Researcher: The starting design is an antibody Fv against a DUF2283 domain-containing protein.

Target: MKISYDPTVDALYIRFIEGPAECEVIRLNDRVAVNIGPGEQVVGIEVLDASEMLEGLKEHKIRLENLVAVS

Starting design: VH: EVQLVESGGGLVQPGGSLRLSCAASGFTFSDYDMSWVRQAPGKGLEWVSVIKTSWVINYADSVKGRFTISRHNSKNTLYLQMNSLRAEDTAVYYCARIEKYALVWGQGTTVTVSS VL: DIVMTQSPSFLSASVGDRVTITCRASQGIKPKYLAWYQQKPGKAPKLLIYAASTLESGVPSRFSGSGSGTEFTLTISSLQPEDFATYYCQQYDGFSPITFGQGTKLEIK

In silico complex, binder last:
């Protein structure tokens, strides 16, 4: 699982599956969509205007509980 | 200076295949989402496909199952494999870099599908 | 899919005129997802404006953009001979298919 933030457009992506995937986009609202791949597999989640929805994102103050980040 | 140079266009019969390439330079290719957009003669712009830095791929309905977008980040190259070509695929194909939700265009390569 | 509709599809004007081209989206979009392009015959489209109102580097200041919600405009304050072209609006937010307006052809009156 990879979590990426692009500060130039304020967008966050959570990728569950490695490598290229052809996806259909399922919008949950104006800011959040789910990418669905073959066999209805969830490939990832995209969040627009992420700093407005996710407190502490731009300040790099994200708390991890029971998770270990790999660099 | 940002440059996008498309190649691989030409004349092909219906049902044939063609592979387009787009050589990128002047920017860090792996940092940008890339797209193909086409324009049929005398017509408007039609989005074809996108491949994101997240490796998410989307296609226009008109090309799903026939076209395959890919990228080689170490070679700074975007590709479009076009199979089962139809007359309605006749167009100029543009490579585009996406930045801030807008497109920076190459000069295009012409694909003609004709008997 | 978000449908982008331009008006007018065709515009005849004289050098020195002020012209306005309108782009309407089938649903509301944020300005940062809206761009304008100029295309001359036989050439690739050229980015004029991104984020609805920000001029791309090297674009003359006579071009301006505005709008929000479902309605966006491109304005040329004093038309020059080199401005006769086809203009396209475009939306893209990272989710939806990239969609373009049908184009507005601007010709010499």
């Amino acid at each position: 699982m990879k979590i990426s933030y692009d500060p130039t457009v304020d967008a966050l992506y959570i990728r569950f599956i490695e490598g290229p995937a052809e996806c259909e986009v399922i919008r949950l609202n104006d800011r959040v969509a789910v990418n669905i791949g073959p066999g209805e597999q969830v490939v990832g989640i995209e969040v627009l205007d992420a700093s407005e929805m996710l407190e502490g994102l731009k300040e790099h103050k994200i708390r991890l509980e029971n998770l270990v980040a790999v660099s | 200076e940002v440059q996008l140079v498309e190649s691989g266009g030409g004349l092909v019969q219906p049902g044939g295949s063609l592979r387009l390439s787009c050589a990128a330079s002047g920017f860090t290719f792996s940092d940008y989402d890339m797209s193909w957009v086409r324009q049929a003669p005398g017509k408007g712009l039609e989005w074809v496909s996108v491949i994101k830095t997240s490796w998410v791929i989307n296609y226009a309905d008109s090309v799903k199952g026939r076209f395959t977008i890919s990228r080689h980040n170490s070679k700074n190259t975007l590709y479009l494999q076009m199979n089962s070509l139809r007359a309605e695929d006749t167009a100029v194909y543009y490579c585009a870099r996406i930045e801030k939700y807008a497109l920076v265009w190459g000069q295009g390569t012409t694909v003609t599908v004709s008997s | 899919d978000i449908v982008m509709t331009q008006s007018p599809s065709f515009l005849s004007a004289s050098v020195g005129d002020r012209v306005t081209i309108t782009c309407r989206a089938s649903q509301g979009i944020k300005p940062k997802y809206l761009a304008w392009y100029q295309q001359k015959p036989g050439k690739a489209p050229k980015l004029l404006i991104y984020a609805a109102s920000t001029l791309e580097s090297g674009v003359p200041s006579r071009f301006s953009g505005s709008g929000s919600g479902t309605e966006f405009t491109l304005t040329i304050s004093s038309l020059q001979p080199e401005d006769f072209a086809t203009y396209y609006c475009q939306q893209y937010d990272g989710f939806s298919p990239i969609t373009f307006g049908q184009g507005t052809k601007l010709e010499i009156k």

How does it sit?

Modeller: All structures and binding changes here are computational predictions, not observations. H: and L: mark the heavy and light chains, each numbered sequentially; unprefixed residues are the target's. CDR-H2 pairs its backbone with Ala21 and Cys23, while H:Lys52 forms a salt bridge with Glu46. L:Phe95 nestles into a patch including Val25, Ala33 and Leu48, and CDR-L1 lysines reach Asp49.

Researcher: Up, down or flat: how do H:tryptophan 55 to glutamate and L:isoleucine 29 to phenylalanine affect binding? The tryptophan lies against Gly19 and Pro20; the isoleucine has no lasting contact.

Modeller: Up, by prediction, so both carry forward. H:Glu55 keeps those contacts, hydrogen-bonds to the Gly19 backbone and pairs with Arg15, while H:Lys100 reaches Val9. Charge pairing may help, though L:Phe29 could contribute without touching the target.

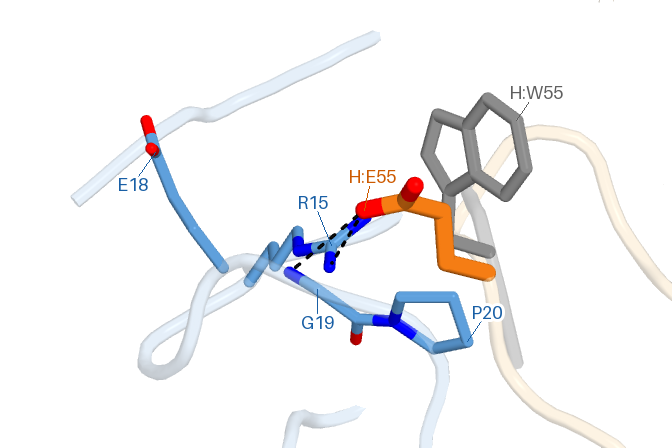
H:tryptophan 55 to glutamate near Arg15, Gly19 and Pro20, with the old side chain gray, the new orange and target residues blue. In every panel, a dashed line is a polar contact in that particular model; the text counts only contacts that most of the models share.

Researcher: Might H:tyrosine 101 to phenylalanine with H:alanine 102 to glycine bind more poorly? Only the tyrosine steadily touches the target, at Val9.

Modeller: No, better binding is expected, and both stay. H:Phe101 still meets Val9. H:Tyr32 gains Thr8 and H:Thr53 bonds to Asp6, although H:Lys100 and L:Lys32 release Val9. Removing a hydroxyl and a methyl may let the loops settle differently.

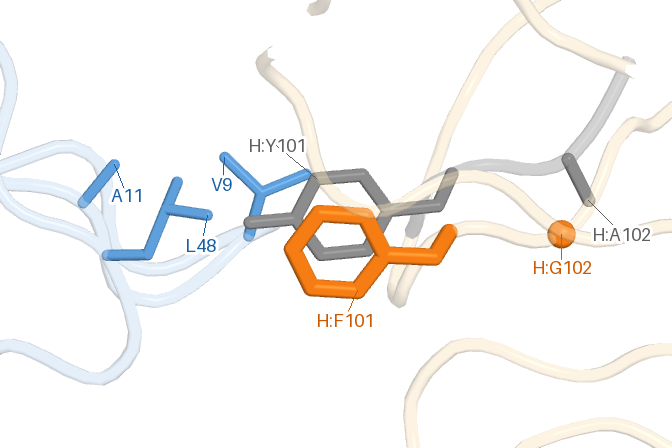
H:tyrosine 101 to phenylalanine and H:alanine 102 to glycine, with Val9, Ala11 and Leu48.

Researcher: Before I order H:aspartate 33 to arginine with H:threonine 53 to glycine, do they hurt binding? The aspartate sits near like-charged Asp6, to which the threonine hydrogen-bonds.

Modeller: Yes, predicted binding suffers greatly, so this design is dropped. H:Arg33 bridges Asp6 and Glu46 and touches Val9, but H:Gly53 loses Asp6, and H:Ser54 loses Tyr13 and Arg15. Glycine may loosen CDR-H2 enough to outweigh the improved charge match.

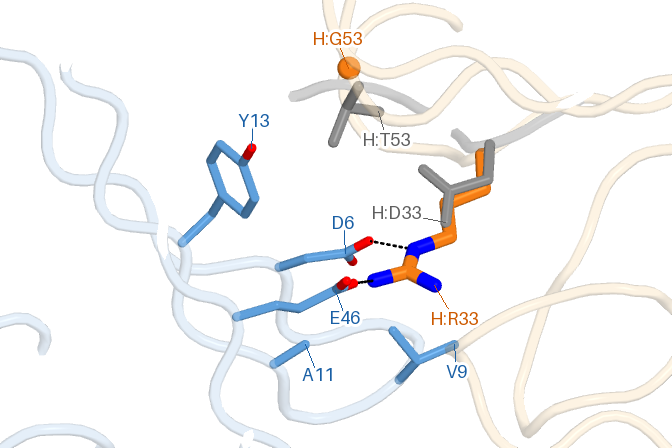
H:aspartate 33 to arginine and H:threonine 53 to glycine, with Asp6, Val9 and Glu46.

Researcher: Does H:serine 54 to aspartate with L:lysine 30 to serine gain or lose affinity against the best design so far? H:Ser54 contacts Tyr13 and Arg15; the lysine, near Arg31, pairs with Asp49 and Glu52.

Modeller: It loses a great deal of predicted affinity. H:Asp54 keeps the backbone bond to Arg15 but leaves Tyr13 and sits near Glu46, while L:Ser30 loses both salt bridges. Each substitution probably suits this acidic surface less well.

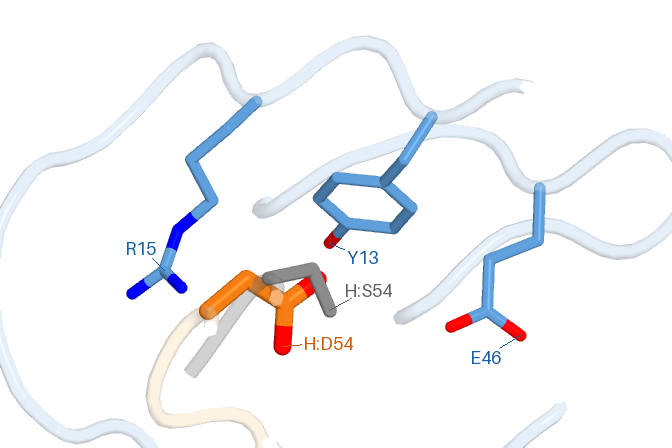
H:serine 54 to aspartate, with Tyr13, Arg15 and Glu46.

Researcher: What follows from H:asparagine 58 to tyrosine and H:phenylalanine 101 to methionine? The asparagine bonds to the Cys23 backbone; the phenylalanine rests on Val9.

Modeller: Computed binding becomes much weaker. H:Tyr58 trades that bond for one to Asn35 and lies against Cys23 and Val25; H:Met101 retains Val9. Contacts with Thr8 and Asp6 disappear elsewhere, suggesting that one or both substitutions shift the heavy chain.

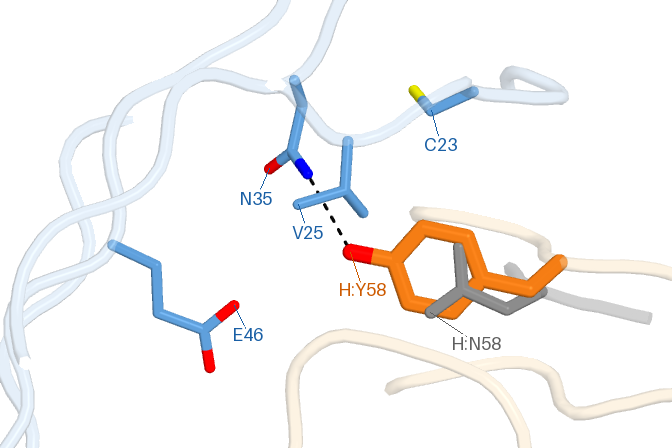
H:asparagine 58 to tyrosine, with Cys23, Val25 and Asn35.

Researcher: Predict how affinity shifts with H:aspartate 33 to arginine and L:tyrosine 33 to arginine. The aspartate neighbours Asp6; the tyrosine grazes Leu48 and Asp49.

Modeller: Upward; affinity is expected to rise, and both are kept. H:Arg33 again engages Asp6, Glu46 and Val9, while L:Arg33 pairs with Asp49. Both plausibly complement the target's acids, which casts suspicion on H:Gly53 in the earlier pairing.

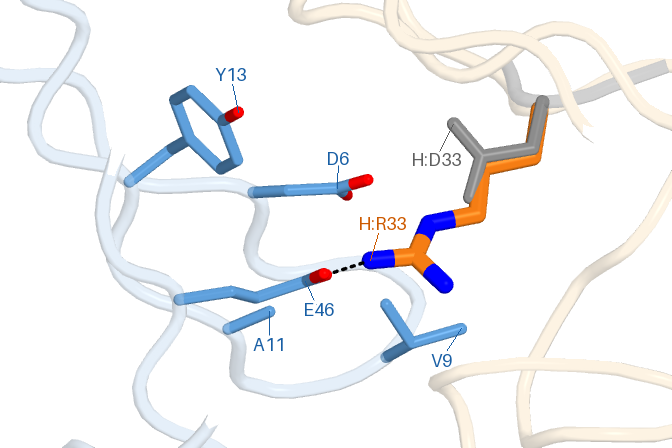
H:aspartate 33 to arginine, with Asp6, Val9 and Glu46.

Researcher: Up, down or flat for H:aspartate 31 to tyrosine with H:asparagine 58 to aspartate? H:Asp31 only skims Asp6 and Thr8; H:Asn58 holds the Cys23 backbone.

Modeller: Down, in the prediction. H:Tyr31 remains peripheral, and H:Asp58 loses the hydrogen bond. Unlike asparagine, aspartate has no side-chain donor, which may explain the decline.

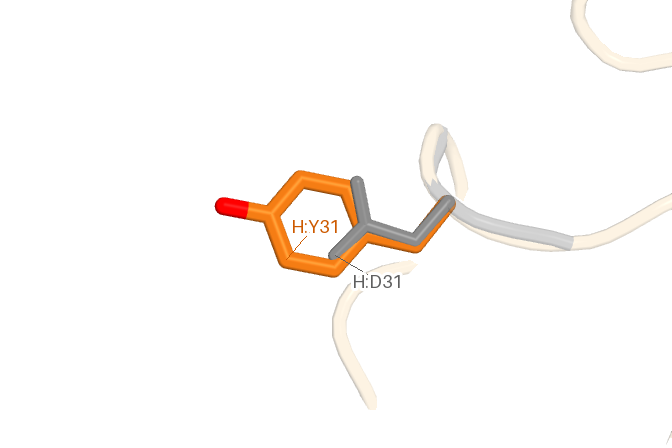
H:aspartate 31 to tyrosine, with no target residue close enough to draw.

Researcher: Might H:glutamate 55 to threonine with L:lysine 32 to arginine bind more poorly? The glutamate lies along Gly19 and Pro20; the lysine pairs with Asp49 and Glu52.

Modeller: Yes, poorer binding is expected. H:Thr55 hydrogen-bonds to Arg15 and Gly19, but L:Arg32 pairs only with Asp49, H:Thr53 loses Asp6 and H:Val56 leaves Asn35. Those losses may outweigh the new bonds.

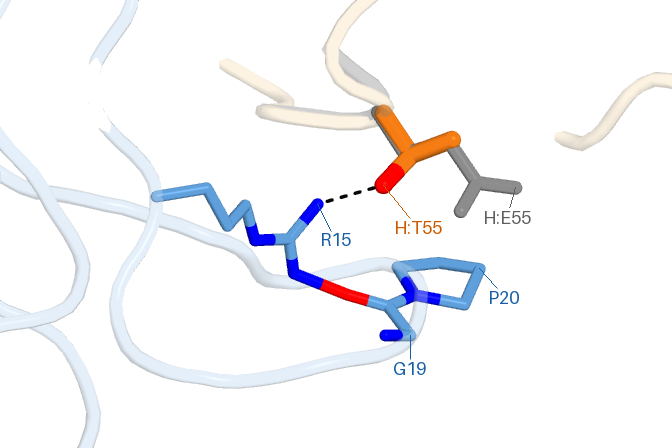
H:glutamate 55 to threonine, with Arg15, Gly19 and Pro20.

Researcher: Would H:isoleucine 57 to leucine with L:glycine 94 to tyrosine hurt? The isoleucine pairs backbones with Ala21 and Cys23 and touches Glu22; the glycine hardly reaches Glu46 and Leu48.

Modeller: Yes, modelled binding suffers severely. H:Leu57 preserves the contacts, and L:Tyr94 presses against Ala11, Glu46 and Leu48. However, H:Arg33 loses Asp6 and Val9, and H:Tyr32 loses Thr8, so the added ring may displace the heavy chain.

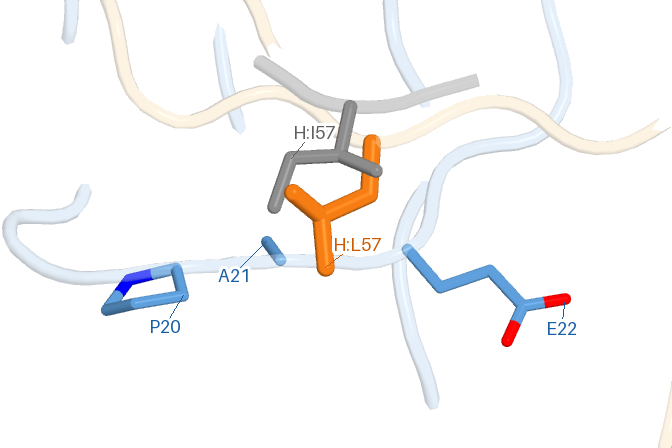
H:isoleucine 57 to leucine, with Pro20, Ala21 and Glu22.

Researcher: Explain whether H:lysine 52 to glutamate with H:tyrosine 59 to arginine gains or loses affinity. The lysine pairs with Glu46; the tyrosine leans on Glu22.

Modeller: It loses predicted affinity against the best design so far. H:Arg59 adds a salt bridge to Glu22, but H:Glu52 now faces Glu46. Turning attraction into repulsion probably costs more than the new bridge returns.

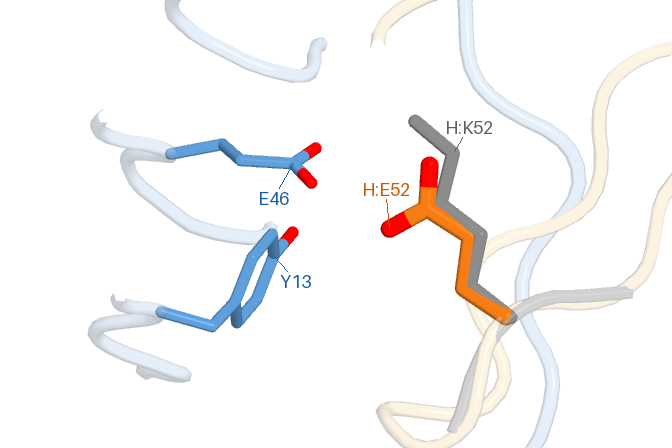
H:lysine 52 to glutamate, with Tyr13 and Glu46.

Researcher: What consequence do H:serine 54 to asparagine and H:valine 56 to serine have? H:Ser54 touches Tyr13 and has a backbone bond to Arg15; the valine contacts Tyr13, Cys23 and Asn35.

Modeller: Predicted binding becomes stronger, and both carry forward. H:Asn54 adds packing against Arg15, and H:Ser56 exchanges the valine's contacts for a hydrogen bond to it. Neutral polar groups seem to suit this arginine's surroundings, though neither substitution is isolated.

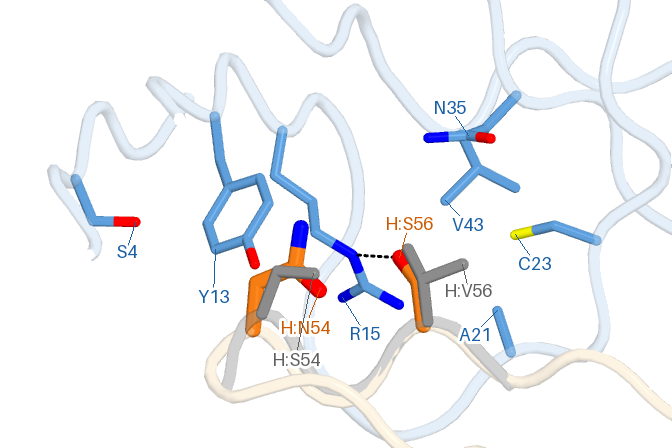
H:serine 54 to asparagine and H:valine 56 to serine, with Tyr13, Arg15, Cys23 and Asn35.

Researcher: Predict the direction for H:arginine 33 to histidine with H:phenylalanine 101 to tyrosine. Both old residues touch Val9, and the arginine now bonds to Tyr13 and Glu46.

Modeller: Downward; expected affinity drops sharply. H:His33 merely brushes Asp6, H:Tyr101 has no stable contact, and H:Ser56 loses Arg15. Histidine, shorter and mostly neutral, probably cannot replace arginine, and the added hydroxyl may suit nonpolar Val9 poorly.

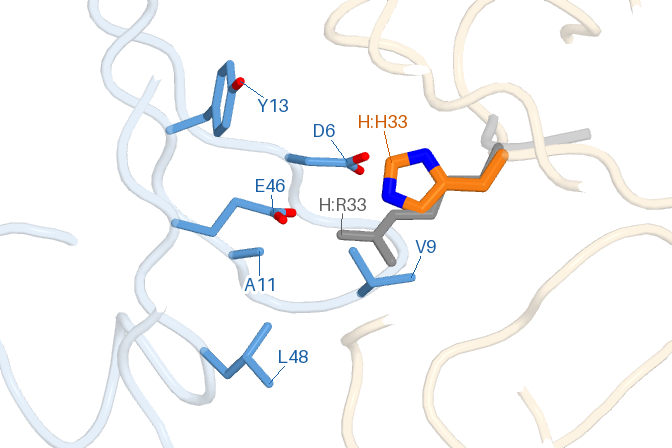
H:arginine 33 to histidine, with Asp6, Val9, Tyr13 and Glu46.

Researcher: Up, down or flat for H:isoleucine 57 to leucine with H:phenylalanine 101 to asparagine? The isoleucine holds Ala21 and Cys23; the phenylalanine covers Val9.

Modeller: Far down, as computed. H:Leu57 again keeps its contacts, whereas small, polar H:Asn101 loses Val9. Lost hydrophobic packing is a likely cause, but leucine appears in two much poorer designs and cannot be cleared.

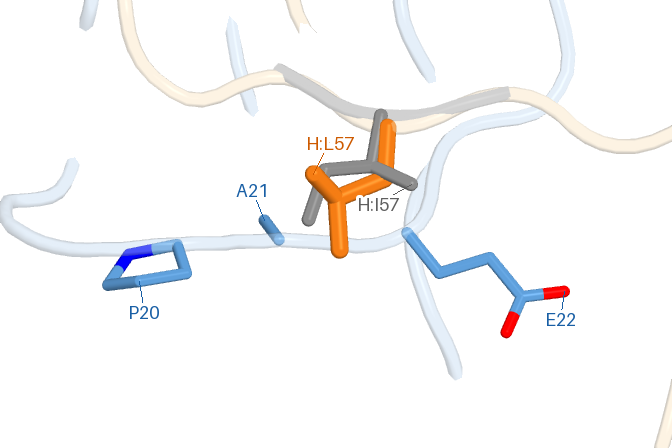
H:isoleucine 57 to leucine, beside Pro20, Ala21 and Glu22.

Researcher: Might H:tyrosine 32 to phenylalanine with L:phenylalanine 95 to tyrosine bind more poorly? H:Tyr32 touches Thr8; L:Phe95 fills the patch around Val25, Ala33 and Leu48.

Modeller: Yes, much poorer binding is expected. H:Phe32 keeps Thr8, and L:Tyr95 retains most packing while hydrogen-bonding to the Arg31 and Val32 backbones. The contacts do not explain so large a loss, though burying a hydroxyl could be costly.

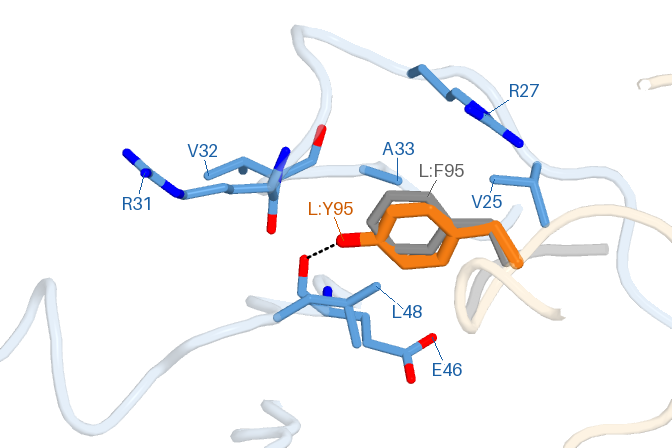
L:phenylalanine 95 to tyrosine, with Val25, Arg31, Val32, Ala33 and Leu48.

Researcher: Before I order H:serine 56 to threonine with H:isoleucine 98 to tyrosine, do they hurt? The serine bonds to Arg15; the isoleucine grazes Thr8 and Val9.

Modeller: Yes, predicted binding suffers. H:Thr56 keeps the bond and adds Cys23, but H:Asn54 stops packing against Arg15, and H:Tyr98 finds no lasting partner. Extra bulk at either position may disturb the fit.

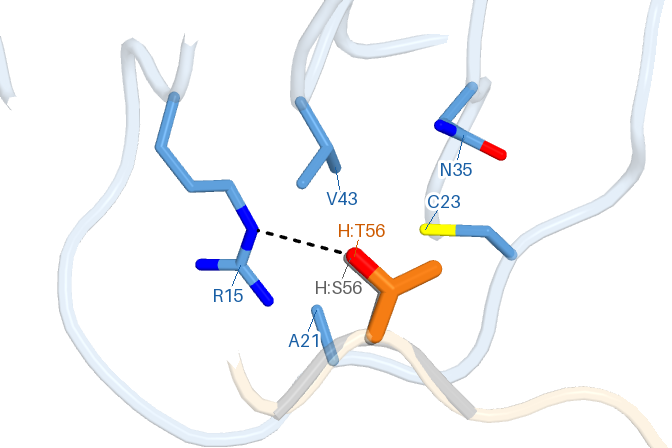
H:serine 56 to threonine, with Arg15 and Cys23.

Researcher: Which design is best overall?

Modeller: The one that introduces H:Asn54 and H:Ser56, also carrying H:Arg33, H:Glu55, H:Phe101, H:Gly102, L:Phe29 and L:Arg33. It is predicted to bind far better than the start, with a confidently modelled interface.

Its sequence: VH: EVQLVESGGGLVQPGGSLRLSCAASGFTFSDYRMSWVRQAPGKGLEWVSVIKTNESINYADSVKGRFTISRHNSKNTLYLQMNSLRAEDTAVYYCARIEKFGLVWGQGTTVTVSS VL: DIVMTQSPSFLSASVGDRVTITCRASQGFKPKRLAWYQQKPGKAPKLLIYAASTLESGVPSRFSGSGSGTEFTLTISSLQPEDFATYYCQQYDGFSPITFGQGTKLEIK

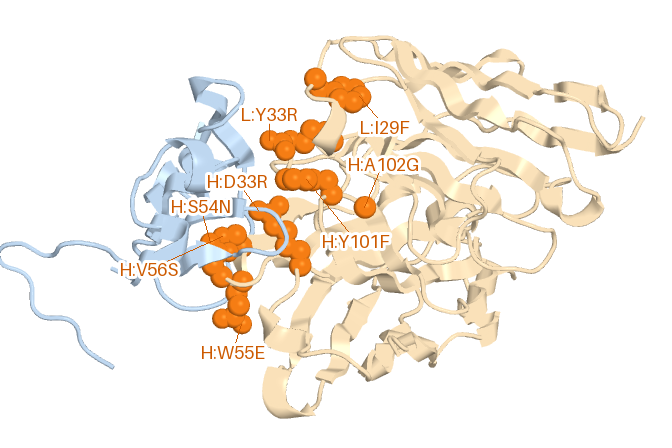
The whole final complex, target pale blue and binder pale orange, with side chains that differ from the start as orange spheres.

Researcher: What does this target want from a binder?

Modeller: The substitutions come in pairs, so individual preferences are inferred. The predictions favor positive charges facing its acids: H:Arg33 and H:Lys52 at Glu46, and L:Lys30, L:Lys32 and L:Arg33 around Asp49. They favor phenylalanine at H:101 against Val9 and at L:95 in the Val25 patch, with H:Tyr32 against Thr8. In CDR-H2, they favor backbone pairing through H:Glu55 and H:Ile57, supported by neutral polar residues: H:Thr53 at Asp6, H:Asn54 and H:Ser56 at Arg15, and H:Asn58 at Cys23.

They argue against acids near Glu46, glycine at H:53, leucine at H:57, bulk at L:94, and replacing H:Asn58 or either contacting phenylalanine. New contacts are no guarantee of better predicted binding, especially when established ones are displaced.